The target is a DUF4871 domain-containing protein.

Target sequence: MKKIGTMLLFSFLITGCAQMQPDSNVPKKEVLETSSSQINAPSFFHLSVLKDVNWEEAPSFVEGKIPLKGIEGKIAMADSSIIANEQNEIMWFFLDPEMPTGKLSIIALKQGTTTPTPVLFQKETSKQTWTTSNTVDTTIKELPLVMSLPSSGLWVLNIYVNEKYYDQFVINAE

Starting minibinder sequence: SFTDFLRRIFSKEQLYALADIVHENAKGGSKSAVRNALRQRGQGFIDEEIDILIPFAKEIRAEKAADQQ

All structures and binding outcomes described here are computed predictions, not measurements.

The first design carries R41Y in the binder's third helix, where Arg41 only grazes target Ile39. Going by the predictions, should R41Y be avoided?

Result: Yes, predicted binding drops, and the starting sequence remains the parent sequence. The binder shifts, setting Tyr41 against target Lys29 and Leu32, its Phe10 against target Leu32 and its Gln14 against target Val31. Added contacts evidently do not guarantee a better design.

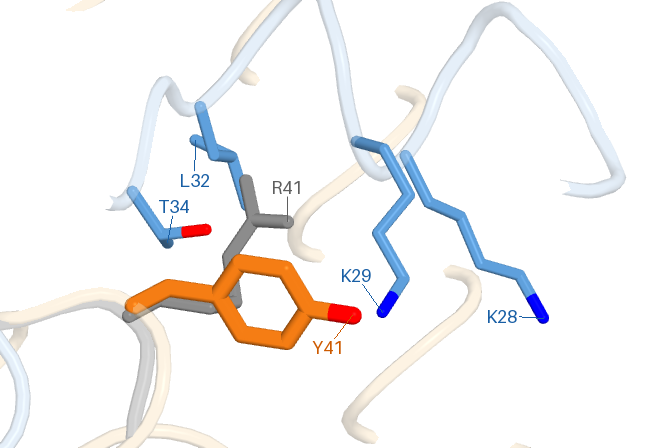
R41Y near target Lys28, Lys29, Leu32 and Thr34, with the old side chain gray, the new one orange and target residues blue. These views use one predicted model apiece and draw its polar contacts as dashes; a bond that most other predictions lack is treated as absent in the text.

Binder Glu49, in the fourth helix, just brushes target Ser48. If you tried E49T, what outcome would you anticipate?

Result: A steep decline in predicted binding, with no reliable placement of the binder. So faint a contact does not explain the loss; the glutamate's negative charge may matter instead.

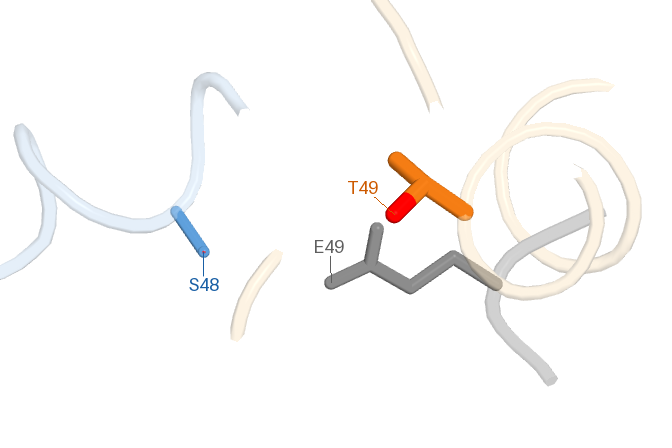
E49T beside target Ser48.

R41V puts a small, branched side chain in place of the binder arginine that skims target Ile39. Does it render the modelled binder less effective?

Result: Yes, much less effective in the prediction, which finds no dependable bound arrangement. Valine branches close to the backbone and is a poor helix former, so it may unsettle the third helix.

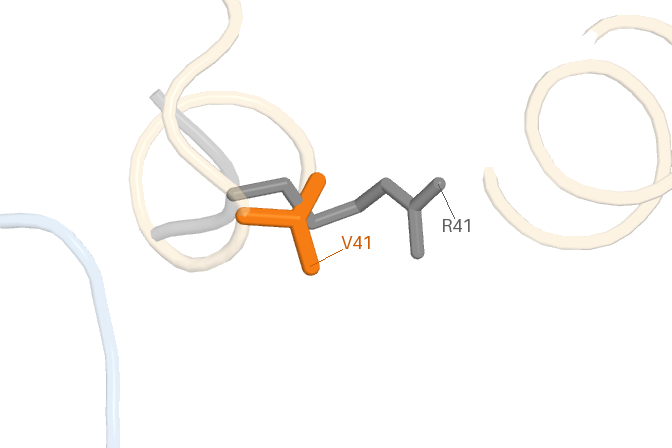
R41V laid onto the parent's pose, with no target residue near enough to draw.

Binder Gly44 lies in a loop, its backbone hydrogen-bonded to that of target Leu47. How would you classify the effect of G44I on predicted affinity: enhancing, neutral or detrimental?

Result: Strongly detrimental, with no convincing computed pose. Glycine allows close approaches and backbone angles that isoleucine resists, and the hydrogen bond probably depends on that freedom.

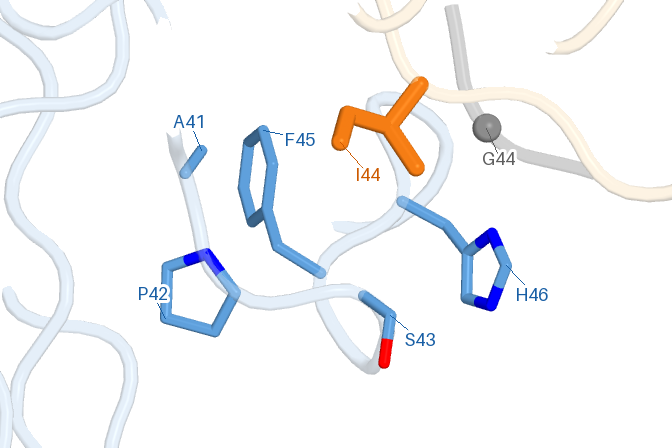
G44I among target Ala41, Pro42, Ser43, Phe45 and His46.

E49Q removes the charge but keeps the approximate shape of binder Glu49, which lightly touches target Ser48. Is it deleterious to predicted binding?

Result: Yes, severely so. The modelled binder adopts a different pose, with Gln49 resting on target Pro144 and hydrogen-bonding to its backbone. That such a similar side chain fares badly suggests the charge helps favor the original arrangement.

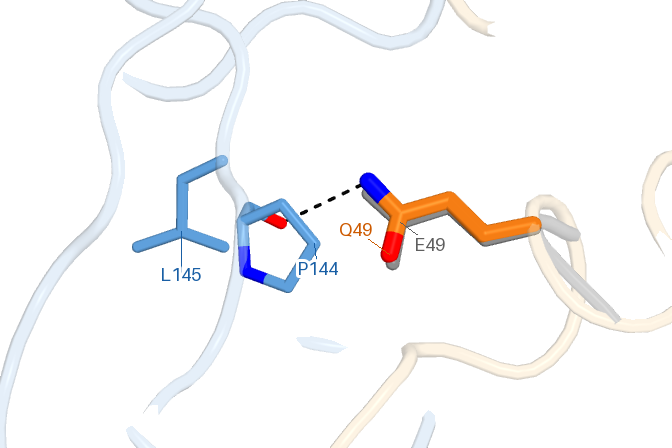
E49Q near target Pro144 and Leu145, with the parent laid onto the new pose.

G44D adds a short acidic side chain where the binder's loop pairs with the backbone of target Leu47. Should this mutation be avoided?

Result: Yes, predicted binding falls sharply, and the binder cannot be placed with confidence. With both a nonpolar and a charged replacement faring badly, the likely problem is having a side chain here at all.

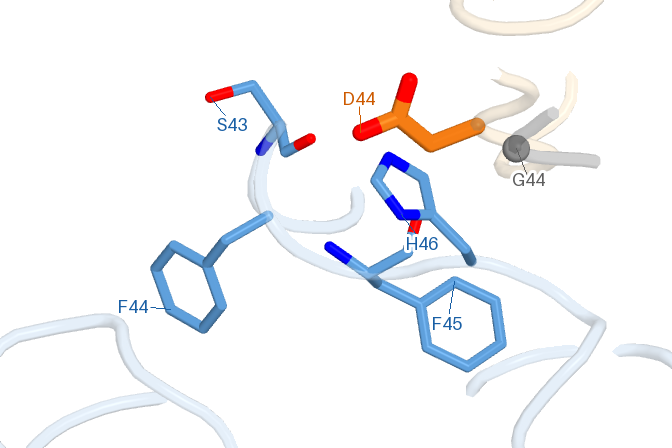
G44D laid onto the parent's pose, near target Ser43, Phe44, Phe45 and His46.

In the same binder loop, Ile46 rests against target His46. What would you expect from I46K?

Result: A large improvement in predicted binding, and I46K enters the parent sequence. The pose shifts, with Lys46 still against target His46. Lysine may keep that contact through its flexible carbon chain while offering water a charged tip, though the contacts alone do not explain the size of the gain.

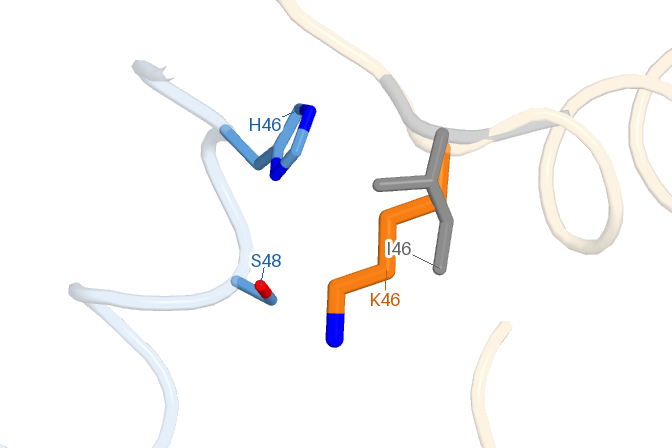
I46K beside target His46 and Ser48, with the previous parent laid onto the new pose.

Next door in the loop, binder Phe45 leans on target Leu47. Does F45L make the binder less effective?

Result: Yes, it is predicted to bind less well. Leu45 still meets target Leu47, but the binder moves. The broad aromatic ring probably covers this nonpolar spot, or braces the loop, better than leucine can.

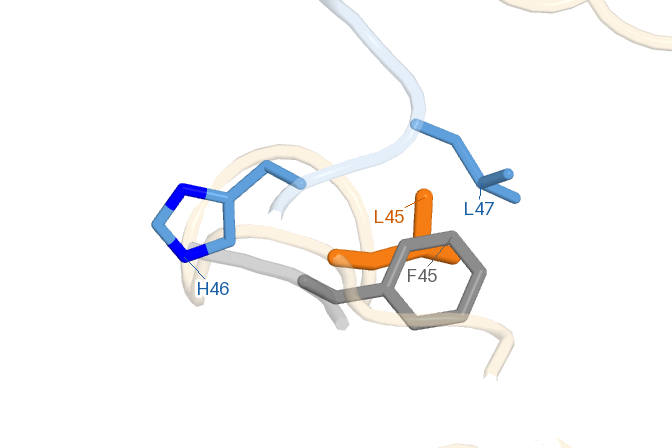
F45L beside target His46 and Leu47.

This design combines R8Q and K46M. Binder Arg8, in the first helix, hydrogen-bonds to the backbone of target Lys51, while binder Lys46 lies against target His46. Is the pair enhancing, neutral or detrimental?

Result: Highly detrimental to computed affinity. In a shifted pose, Gln8 has no lasting target contact, whereas Met46 still touches target His46. The lost hydrogen bond or either lost positive charge could be responsible.

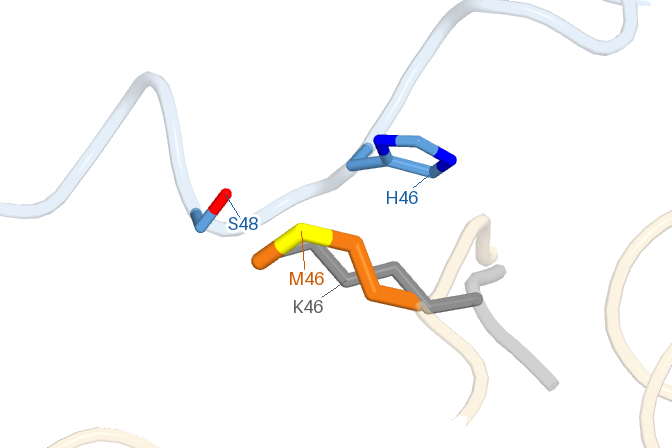
K46M near target His46 and Ser48.

Binder Phe5, in the first helix, nestles among target Leu47, Ser48, Leu50 and Lys51. Is F5T deleterious?

Result: Yes, modelled binding weakens. Of that patch, Thr5 reaches only Lys51. As the pose shifts, binder Ile9 trades target Thr114 for Leu50, and binder Ala17 and Leu18 meet target Leu32. Threonine seems too small and polar to replace the ring.

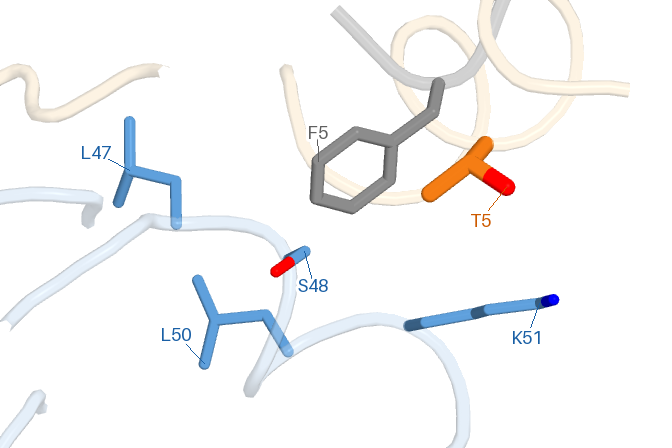
F5T facing target Leu47, Ser48, Leu50 and Lys51.

F5N replaces the same ring, which covers target Leu47, Ser48, Leu50 and Lys51. It comes with E13D in the second helix, where binder Glu13 has no consistent target partner. Should this combination be avoided?

Result: Yes, predicted binding drops steeply, and no trustworthy pose emerges. Given F5T, the missing ring is the likelier cause, although aspartate could also weaken the second helix.

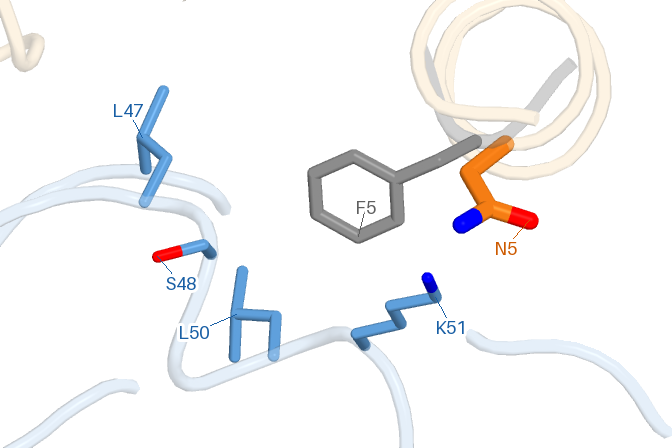
F5N laid onto the parent's pose, by target Leu47, Ser48, Leu50 and Lys51.

Binder Phe10, in the loop after the first helix, contacts target Leu47 and Thr114; binder Lys64, in the fourth helix, makes no sustained contact. If you tried F10Y with K64Y, what would you anticipate?

Result: An improvement in predicted binding, so both mutations join I46K in the parent sequence. The pose adjusts, and Tyr10 lies against target Leu32 and Thr114. Binder Ile9 gains target Leu50, while binder Ala17 and Leu18 gain target Leu32. Because Tyr64 stays off the interface, F10Y is the more plausible contributor, keeping a ring while adding a polar edge, but neither mutation is tested alone.

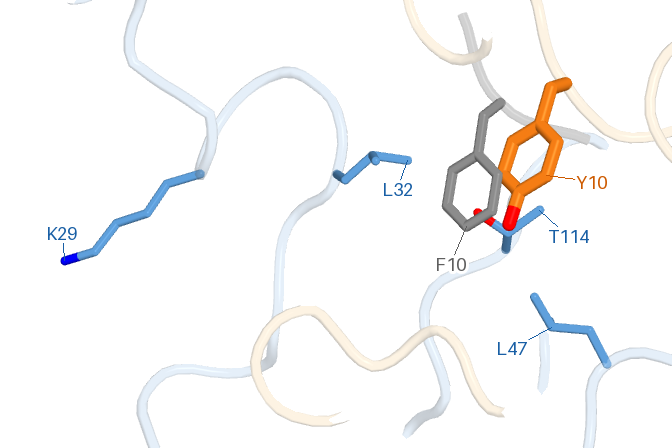
F10Y among target Lys29, Leu32, Leu47 and Thr114.

Gln43, in the binder's loop after the third helix, now touches target Leu32 and Leu47 and hydrogen-bonds to target Thr114 at both backbone and side chain. Binder Ala33, within that helix, has no regular target contact. Do A33E and Q43L render the binder less effective?

Result: Yes, predicted binding is far poorer. Glu33 finds no partner, and Leu43 merely grazes target Leu32 and Thr114. The binder shifts, its Ile9 swapping target Leu50 for Leu47 and its Arg39 hydrogen-bonding to the backbone of target Phe45. Leucine cannot reproduce the amide's hydrogen bonds, a likely cause, though A33E may contribute.

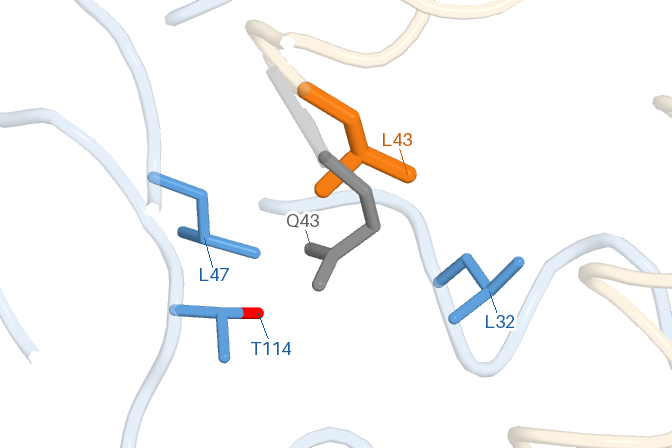
Q43L near target Leu32, Leu47 and Thr114.

In the binder's third helix, Gln40 brushes target Thr34 and Asn40, and Arg41 now rests on target Leu32. Would you class Q40L with R41L as enhancing, neutral or detrimental?

Result: About neutral for predicted affinity, and the parent sequence stays as it is. Leu40 skims target Asn40, and Leu41 has no persistent contact. The arginine's contact appears dispensable here, perhaps because leucine, unlike valine, supports a helix well.

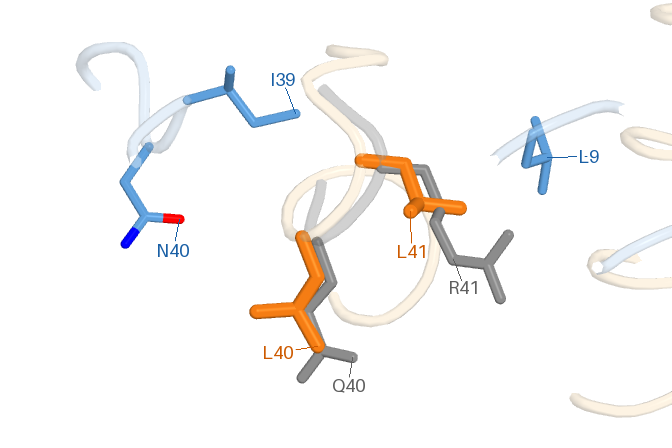
R41L and Q40L near target Leu9, Ile39 and Asn40, with the parent laid onto the new pose.

Binder Tyr10 sits against target Leu32 and Thr114, sharing that leucine with binder Arg41. Is Y10Q together with R41N deleterious?

Result: Yes, predicted binding suffers greatly, leaving no credible pose. Glutamine gives up the aromatic surface and asparagine is a weak helix former, so either or both could be to blame.

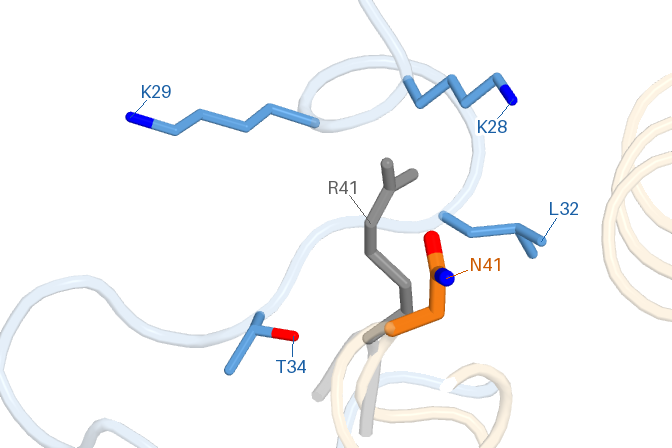
R41N laid onto the parent's pose, near target Lys28, Lys29, Leu32 and Thr34.

Binder Asp20, in the second helix, only just reaches target Lys28, as binder Glu49 does target Ser48. Should D20R with E49L be avoided?

Result: Yes, expected binding falls a long way, and the binder's placement becomes uncertain. This fits the earlier losses on replacing Glu49, although arginine near a target lysine could add repulsion.

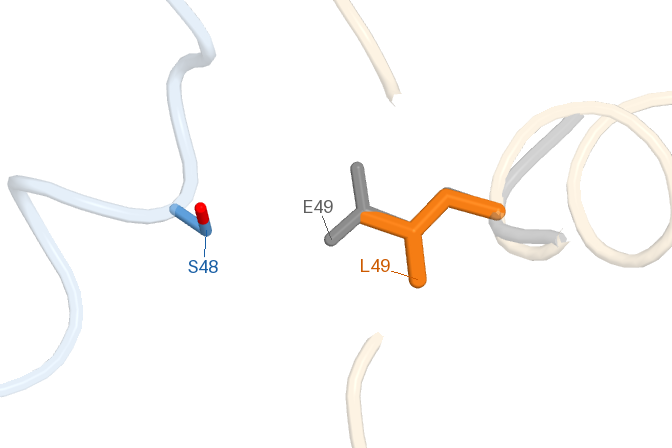
E49L laid onto the parent's pose, beside target Ser48.

Binder Ile9, in the first helix, presses against target Leu50 and Thr114. What outcome would you anticipate for I9A?

Result: A decline in predicted binding. Ala9 scarcely reaches target Thr114, and binder Arg8 loses its hydrogen bond to target Lys51. Binder Asp20 gains a contact with target Pro27 and a salt bridge to target Lys29, whose backbone also accepts a hydrogen bond from binder Arg41. These apparently cannot make up for isoleucine's nonpolar bulk.

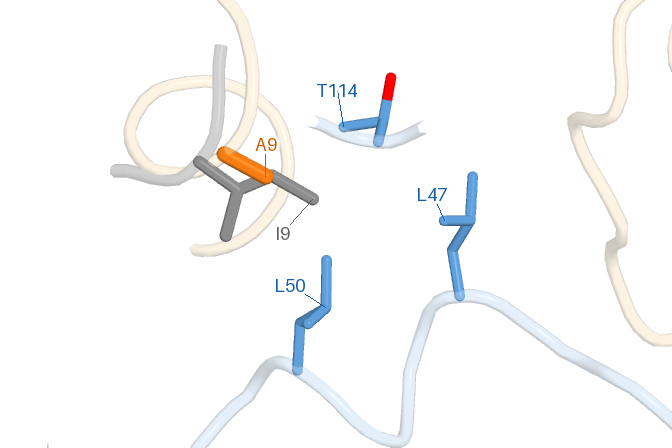
I9A facing target Leu47, Leu50 and Thr114.

The best design overall carries F10Y, I46K and K64Y. It is predicted to bind far better than the starting sequence, and its interface is modelled with confidence.

Final sequence: SFTDFLRRIYSKEQLYALADIVHENAKGGSKSAVRNALRQRGQGFKDEEIDILIPFAKEIRAEYAADQQ

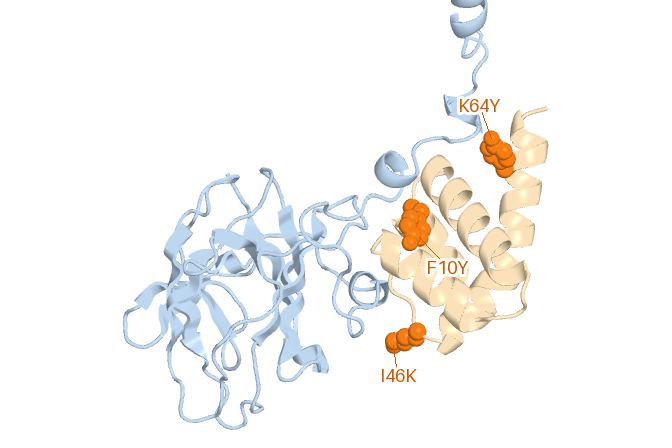
The final complex, with the target pale blue, the binder pale orange and side chains that differ from the start as orange spheres.

The predictions favor a binder that covers the target's Leu32, Leu47 and Leu50 with substantial nonpolar surfaces and places hydrogen bonds around them. On the binder, that means an aromatic Phe5, a bulky Ile9 and a ring at position 10, with Arg8 reaching the backbone of target Lys51. Binder Tyr10, Gln14, Ala17 and Leu18 gather around target Leu32.

In the binder's loop after the third helix, they favor the amide of Gln43 for target Thr114, Gly44 for backbone pairing with target Leu47, the Phe45 ring over that same leucine, and lysine rather than isoleucine at position 46, against target His46. Binder Glu49 is best kept despite its faint contact, and position 41 seems to prefer a good helix former.

The changes to avoid, by these predictions, are shrinking binder Phe5, Ile9 or Phe45, adding a side chain at Gly44, neutralizing Glu49, and putting valine or tyrosine at position 41. Replacing binder Arg8, Tyr10 or Gln43 also looks costly, though that evidence comes only from paired mutations.